A phenylalanine on a helix near the start of the chain sits among the nonpolar side chains and arginines that make up this binding site. The target is a glutathione S-transferase family protein from Pseudomonadota, and the binder is a nanobody. Every structure and every effect on binding described here is computed, not measured.

Target sequence: MIDRRIEAEGFASVMEAIRNTVAGLKDCAIAGPHSYAQIQDLIARSKQRVANFYSDLEQSLKTSAYVAGKGFSVADITTLVTIDFAINAISMPIPETAEAVKTWYAKVAARPSSQA

Starting nanobody: DVQLQESGGGLVQAGGSLRLSCAASGSIDSFLLLGWWRQAPGKEREFVARINILGIIKLADSVKGRFTISIDSAENTLALQMNRLKPEDTAVYYCFAARNRIYWGQGTQVTVSS

Folding the sequences together gives this model.
């Protein structure tokens, strides 16, 4: 449930922005066997969705140590990958006001195993 | 939906080499990110290597200089070449791929004996 919400609201939004921005993905704005042109206006809306994702994640992490509850799980990996794409591919760092997300990110990314 | 299947795991002595492969049921060129994570008994799943659609590679510090990640578009596979293996590399290795969602393989066991 929570992992699917991260995918649908966070990951999909980041991917939409990337696929409509990256020149190497011209006519490949949607993955699959068919051609789809990039749409510049979608980039701004996708980034708005990513900002909303950060806000929603912040509220969730205020009351939960990890994305899916008390322990580290695959949901945290999904979220970490999503945020790394947001930072590195579309220049959307974690908002300065998102204290719970920043704390969680530092905790997860500082693990020797994560190396985000 | 996408299926990922790892192969190439096994038992190897320290200092040896293994090559893992990950076969994808869809076109491997459709993914924005591909990579490998691993999980040792009693430990959290940890990052090993990734390669994105732009060809940018990242390796975990613990495997730099020993592991190489590559895509073979003709064979539609992701590969992990593992050289100078150490007992600490013993784990189940999982392929992952990111497109419209994140997909995980079933995992393949790698055991490095001293």
């Amino acid at each position: 449930m929570i992992d699917r919400r991260i995918e649908a609201e966070g990951f999909a939004s980041v991917m939409e922005a990337i696929r409509n921005t990256v020149a190497g993905l011209k006519d490949c704005a949607i993955a699959g066997p068919h051609s789809y042109a990039q749409i510049q206006d979608l980039i701004a809306r996708s980034k708005q969705r990513v900002a909303n994702f950060y806000s929603d994640l912040e509220q969730s992490l205020k009351t939960s140590a990890y994305v899916a509850g008390k322990g580290f799980s695959v949901a945290d990996i999904t979220t970490l990958v999503t945020i790394d794409f947001a930072i590195n591919a579309i220049s959307m760092p974690i908002p300065e006001t998102a204290e719970a997300v920043k704390t969680w990110y530092a905790k997860v990314a500082a693990r020797p195993s994560s190396q985000a | 939906d996408v299926q990922l299947q790892e192969s190439g795991g096994g038992l190897v002595q320290a200092g040896g080499s293994l090559r893992l492969s990950c076969a994808a049921s869809g076109s491997i060129d459709s993914f924005l990110l591909l990579g490998w994570w691993r999980q040792a008994p009693g430990k959290e799943r940890e990052f090993v290597a990734r390669i994105n659609i732009l060809g940018i590679i990242k390796l975990a510090d613990s495997v730099k200089g020993r592991f190489t990640i590559s895509i073979d578009s003709a064979e539609n596979t992701l590969a992990l070449q593992m050289n100078r293996l150490k007992p600490e590399d013993t784990a189940v290795y999982y392929c992952f791929a990111a497109r419209n969602r994140i997909y995980w393989g079933q995992g393949t066991q790698v055991t490095v004996s001293s």

Residues are numbered sequentially along each chain, not by an antibody scheme, and all replacements are in the binder.

The first candidate carries I102T in CDR3, where isoleucine rests against the target's Phe11, Thr78 and Val81. With this replacement, the complex is predicted to stay about as stable as before. Threonine gains a hydrogen bond to target Glu7 but gives up Val81, perhaps an even trade. The starting design stays.

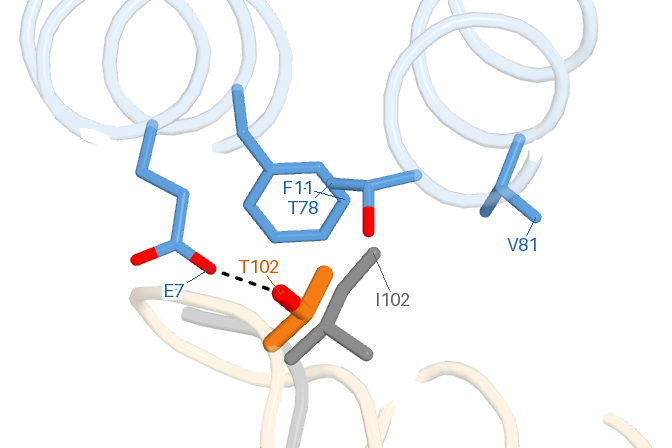
I102T, with the old side chain in gray, the new one in orange and target Glu7, Phe11, Thr78 and Val81 in blue. Dashes in these pictures mark polar contacts in a single prediction; some don't hold up in repeat predictions, and the text doesn't count them.

I102G removes the same side chain altogether. This variant is predicted to bind far better and is kept. Glycine only grazes target Phe11 and Thr78, while the binder's framework residues Trp37 and Arg45 gain hydrogen bonds to the backbone of target Ser113. A branched side chain here probably stops the framework from settling against that loop.

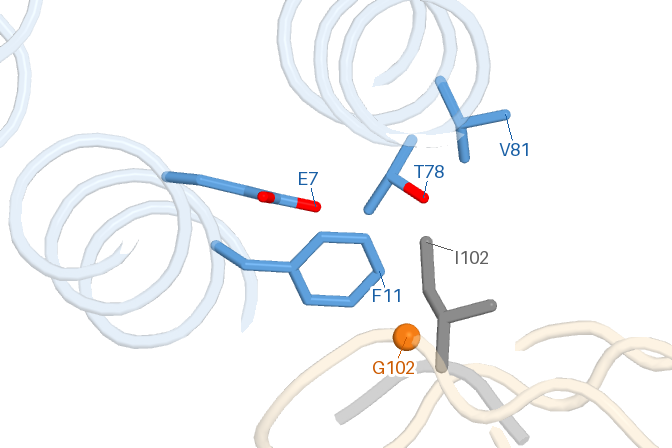
I102G beside target Glu7, Phe11, Thr78 and Val81.

N100R replaces a CDR3 asparagine that brushes target Ala8, Phe11 and Ala12. The prediction is a far worse binder, so asparagine stays. Arginine makes a backbone hydrogen bond with target Ala12, but binder Arg45 loses its bond to target Ser113, suggesting that accommodating the longer residue unsettles the framework.

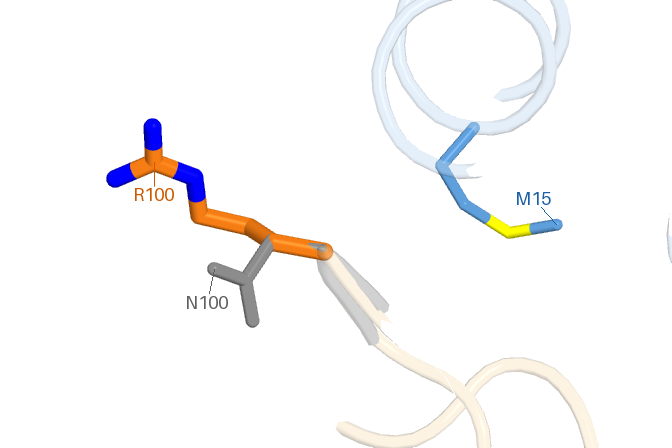
N100R near target Met15.

N52D changes a CDR2 asparagine with no lasting target contact. It leaves the predicted hold far looser than in the best design so far and is dropped. Aspartate finds no partner either, and binder Arg50 and Lys58 lose hydrogen bonds to target Gln115 and Ala116, respectively. The new charge may act indirectly through these neighbors.

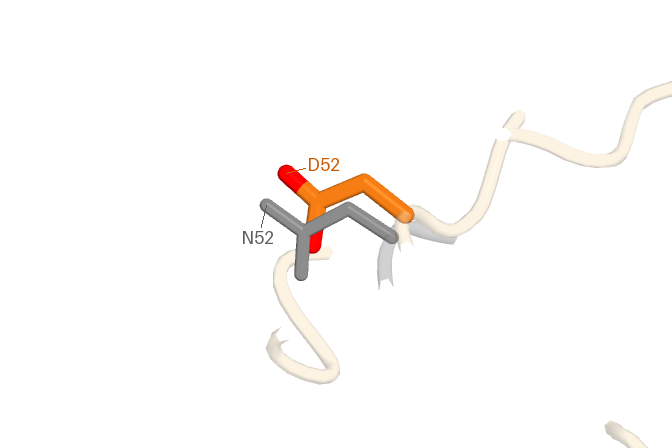
N52D, with no target residue close enough to draw.

Next under evaluation are L33M in CDR1, where leucine touches target Phe85, and I53L in CDR2, where isoleucine touches target Leu25. The resulting binder is predicted to be tighter, and both are carried forward. Methionine reaches target Val81 as well as Phe85, while the new leucine keeps Leu25. Broader nonpolar packing may help, though neither replacement is tested alone.

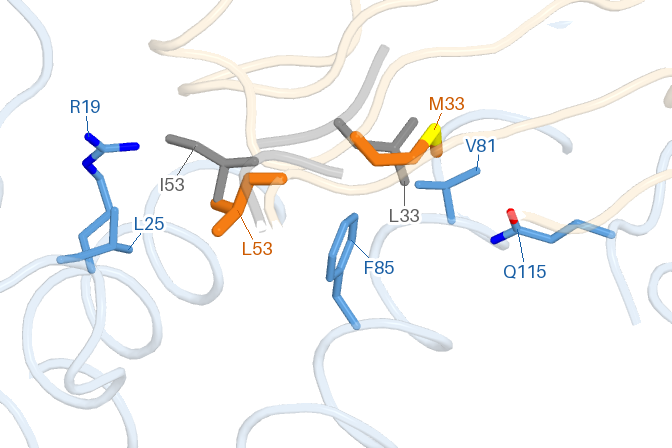
L33M and I53L with target Arg19, Leu25, Val81, Phe85 and Gln115.

Another candidate combines L32I, L53I, N100R and G102E. On the target, the outgoing leucines touch Met15, Ile18 and Phe85 (position 32) and Leu25 (position 53), the asparagine bonds to the Ala12 backbone, and the glycine skims Phe11 and Thr78. Owing to these replacements, the modelled complex weakens greatly, and none is kept. No reliable pose emerges, so contacts cannot explain the loss.

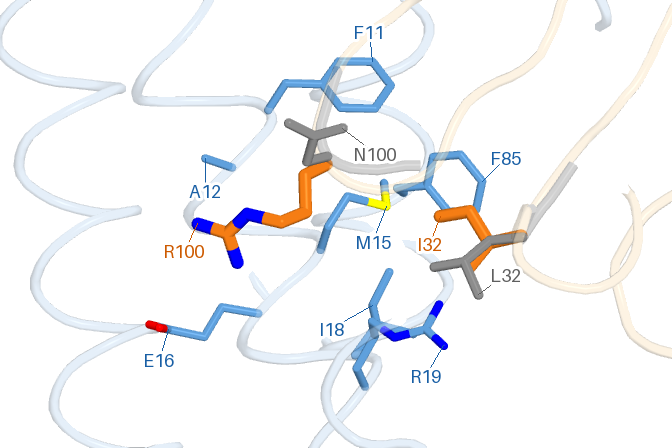
L32I and N100R laid onto the earlier design's pose, near target Phe11, Ala12, Met15, Ile18 and Phe85.

M33Q, N52D, L53I and G102I come together. Beforehand, binder Met33 meets target Val81 and Phe85, binder Asn52 has no steady partner, the leucine meets target Leu25, and the glycine grazes target Phe11 and Thr78. The variant is predicted to bind far worse and is discarded. Glutamine misses target Val81, and binder Ile53 scarcely reaches target Leu25. Binder Ile102 recovers its original packing while the framework's Trp37 lets go of target Ser113. Any of these could contribute.

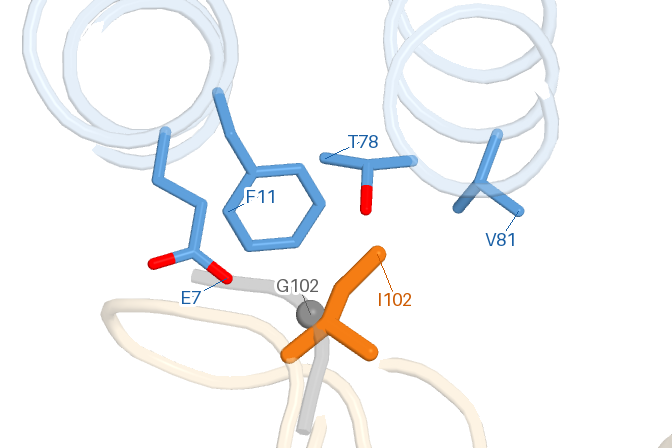
G102I with target Glu7, Phe11, Thr78 and Val81.

N100R returns alone, replacing an asparagine whose backbone now bonds to target Ala12. The expected result is a far worse binder, which is set aside. Arginine only brushes target Phe11, Ala12 and Met15, and binder Trp37 loses its packing against target Ser113. The loop in this form seems to accommodate arginine poorly.

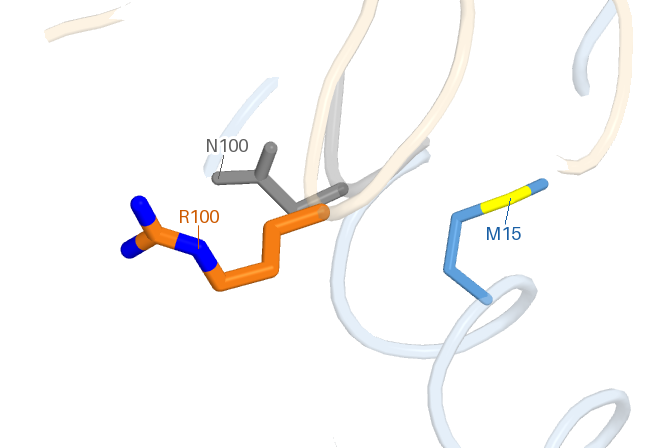
N100R beside target Met15.

N52D is also retried alone, with the asparagine still lacking a steady contact. It leaves the computed hold looser and is not kept. Aspartate makes no lasting contact either, so the contacts offer no explanation.

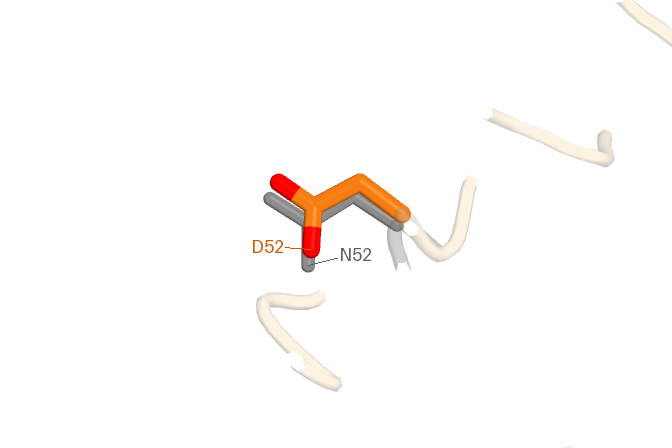
N52D, with no target residue within drawing range.

The next replacement examined is R101K, at a CDR3 arginine lying close to the like charge of target Arg4. The resulting binder is predicted to be looser, so arginine stays. Lysine avoids that close approach but hardly touches target Phe11, and binder Asn100 loses its backbone bond to target Ala12. Loop shape may matter more here than repulsion.

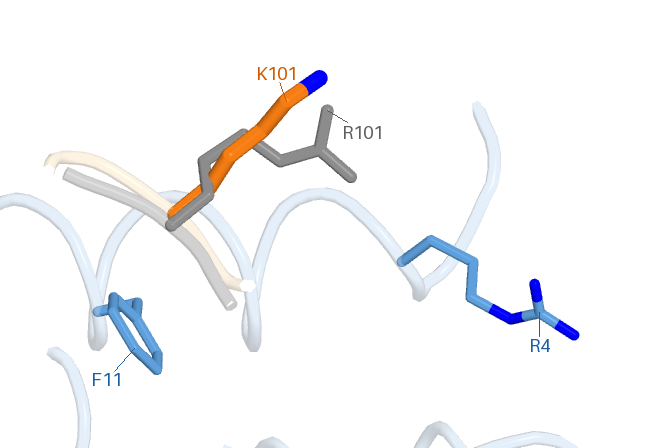
R101K with target Arg4 and Phe11.

G102I alone replaces the glycine that skims target Phe11 and Thr78. Owing to this replacement, the predicted complex weakens sharply, and glycine is retained. Isoleucine packs against both residues and target Val81, but binder Trp37 loses target Ser113 and binder Arg45 loses target Val74. Local packing again appears to come at the framework's expense.

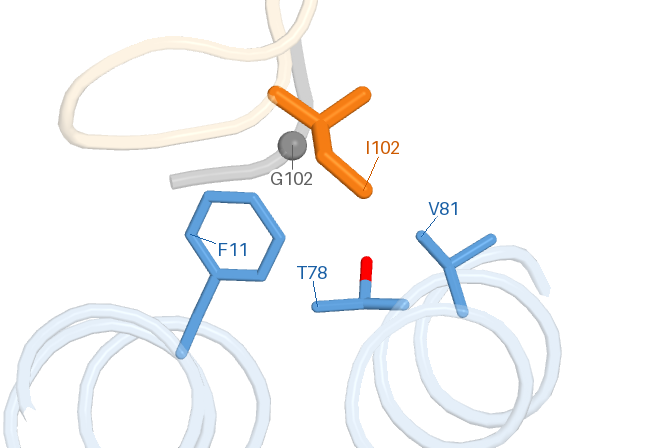
G102I against target Phe11, Thr78 and Val81.

L34M, N52D, R99G and N100R form the next candidate. Binder Leu34 and Asn52 have no steady contacts, the arginine rests on target Ala31, and binder Asn100 bonds to the backbone of target Ala12. This variant is predicted to bind better and becomes the best design so far.

The pose shifts. Binder Asp52 now meets target Phe85, binder Arg100 lies against target Ala8 and Phe11, and the new glycine grazes target Phe11 and Thr78. Binder Asp29 gains hydrogen bonds to target Arg19 and Gly32, while the new methionine has no steady partner. N52D and N100R, each unfavorable alone, are tolerated in this company. Glycine may free CDR3 to rearrange, but the credit belongs to the whole set.

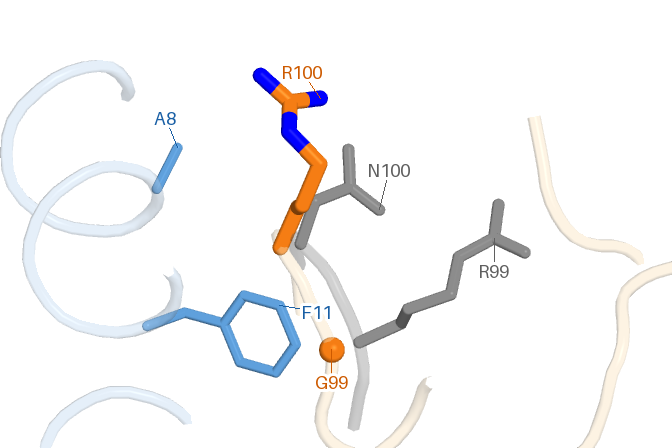
N100R and R99G near target Ala8 and Phe11, with the old binder laid onto the new pose.

F31G removes a CDR1 ring that only brushes target Met15. The model points to a worse binder, so phenylalanine stays. Glycine lightly touches target Phe11 and Met15, and binder Asp29 loses its bond to target Gly32. The ring may support the shape of CDR1.

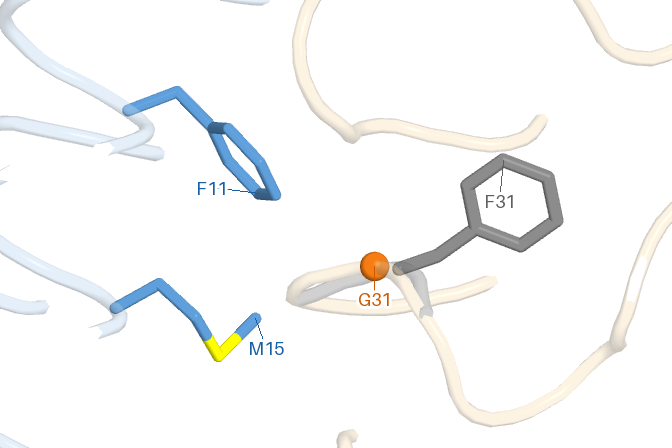
F31G near target Phe11 and Met15.

D52G and G99L replace the aspartate on target Phe85 and the glycine near target Phe11 and Thr78. Together they leave the predicted hold far looser and are dropped. The pose moves, binder Gly52 has no steady contact, and the leucine merely skims target Phe11, Met15, Arg19 and Ala31. Binder Asp29 loses its bonds to target Arg19 and Gly32. Either added bulk or the missing aspartate could undo the arrangement.

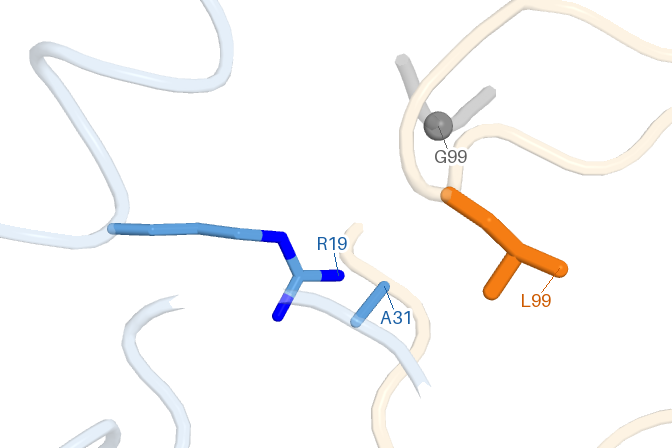
G99L near target Arg19 and Ala31, with the old binder laid onto the new pose.

It is M33L that is evaluated next, at a methionine now touching only target Val81. The resulting binder is predicted to be tighter and is kept. Leucine holds the same contact, while binder Lys58 loses a hydrogen bond to target Ala116. The contacts do not explain the gain, although a less flexible side chain may cost less to fix in this pose.

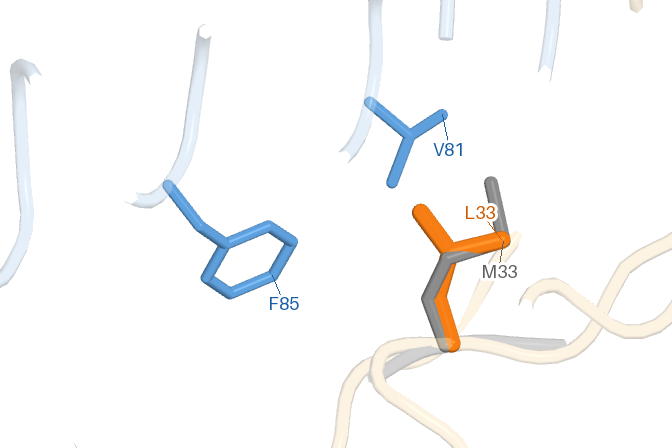
M33L with target Val81 and Phe85.

L53F, I56N, R100N and G102I are tried together. On the target, the leucine touches Met15 and Phe85, the isoleucine has no steady partner, the arginine touches Ala8 and Phe11, and the glycine's backbone bonds to Thr78. Owing to this set, the modelled complex weakens greatly, and it is discarded. In a shifted pose, phenylalanine meets target Val22 and Leu25, binder Asn56 stays free, binder Asn100 grazes target Phe11 and Ala31, and binder Ile102 resumes its old packing. The loss of binder Asp29's hydrogen bonds may contribute, but no single replacement can be blamed.

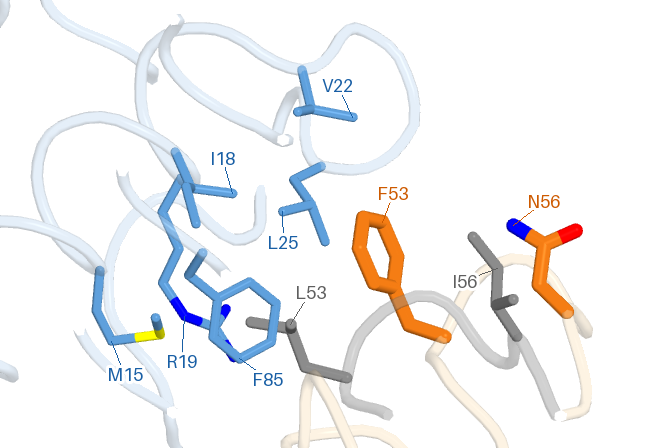
L53F and I56N with target Met15, Ile18, Arg19, Val22, Leu25 and Phe85.

The best design overall is the M33L candidate, predicted with a confident interface to bind far better than the start. It differs from the start by L34M, N52D, I53L, R99G, N100R and I102G.

Final nanobody: DVQLQESGGGLVQAGGSLRLSCAASGSIDSFLLMGWWRQAPGKEREFVARIDLLGIIKLADSVKGRFTISIDSAENTLALQMNRLKPEDTAVYYCFAAGRRGYWGQGTQVTVSS

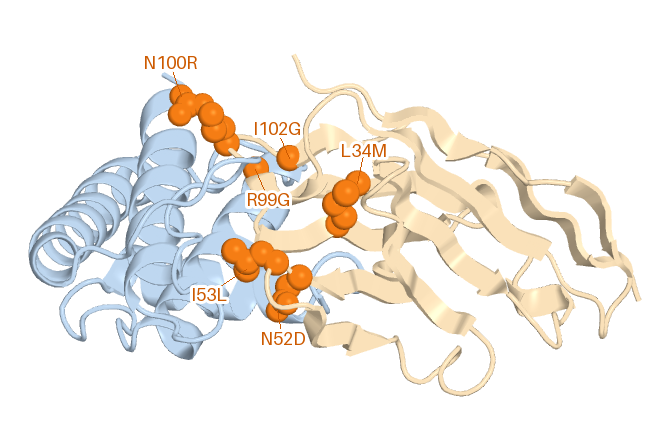
The final complex, with the target in pale blue, the binder in pale orange and side chains that differ from the start as orange spheres.

The predictions favor nonpolar side chains across this target's helices: binder Leu32 on target Phe11, Met15, Val81 and Phe85, binder Leu33 and Leu53 on the same patch, and binder Phe96 and Trp104 on target Val74 and Ile77. Hydrogen bonds secure the edges, from binder Asp29 to target Arg19 and Gly32, and from binder Trp37, Arg45, Phe47 and Lys58 to the target's terminal loop.

Within the binder, the clearest predicted preference is for glycine at 102. Phe31 and Arg101 are worth keeping, while Asp52 and Arg100 are favored only as part of the set with Met34 and Gly99. The predictions argue against breaking up that set, and against a branched side chain at 102, however well it seems to pack.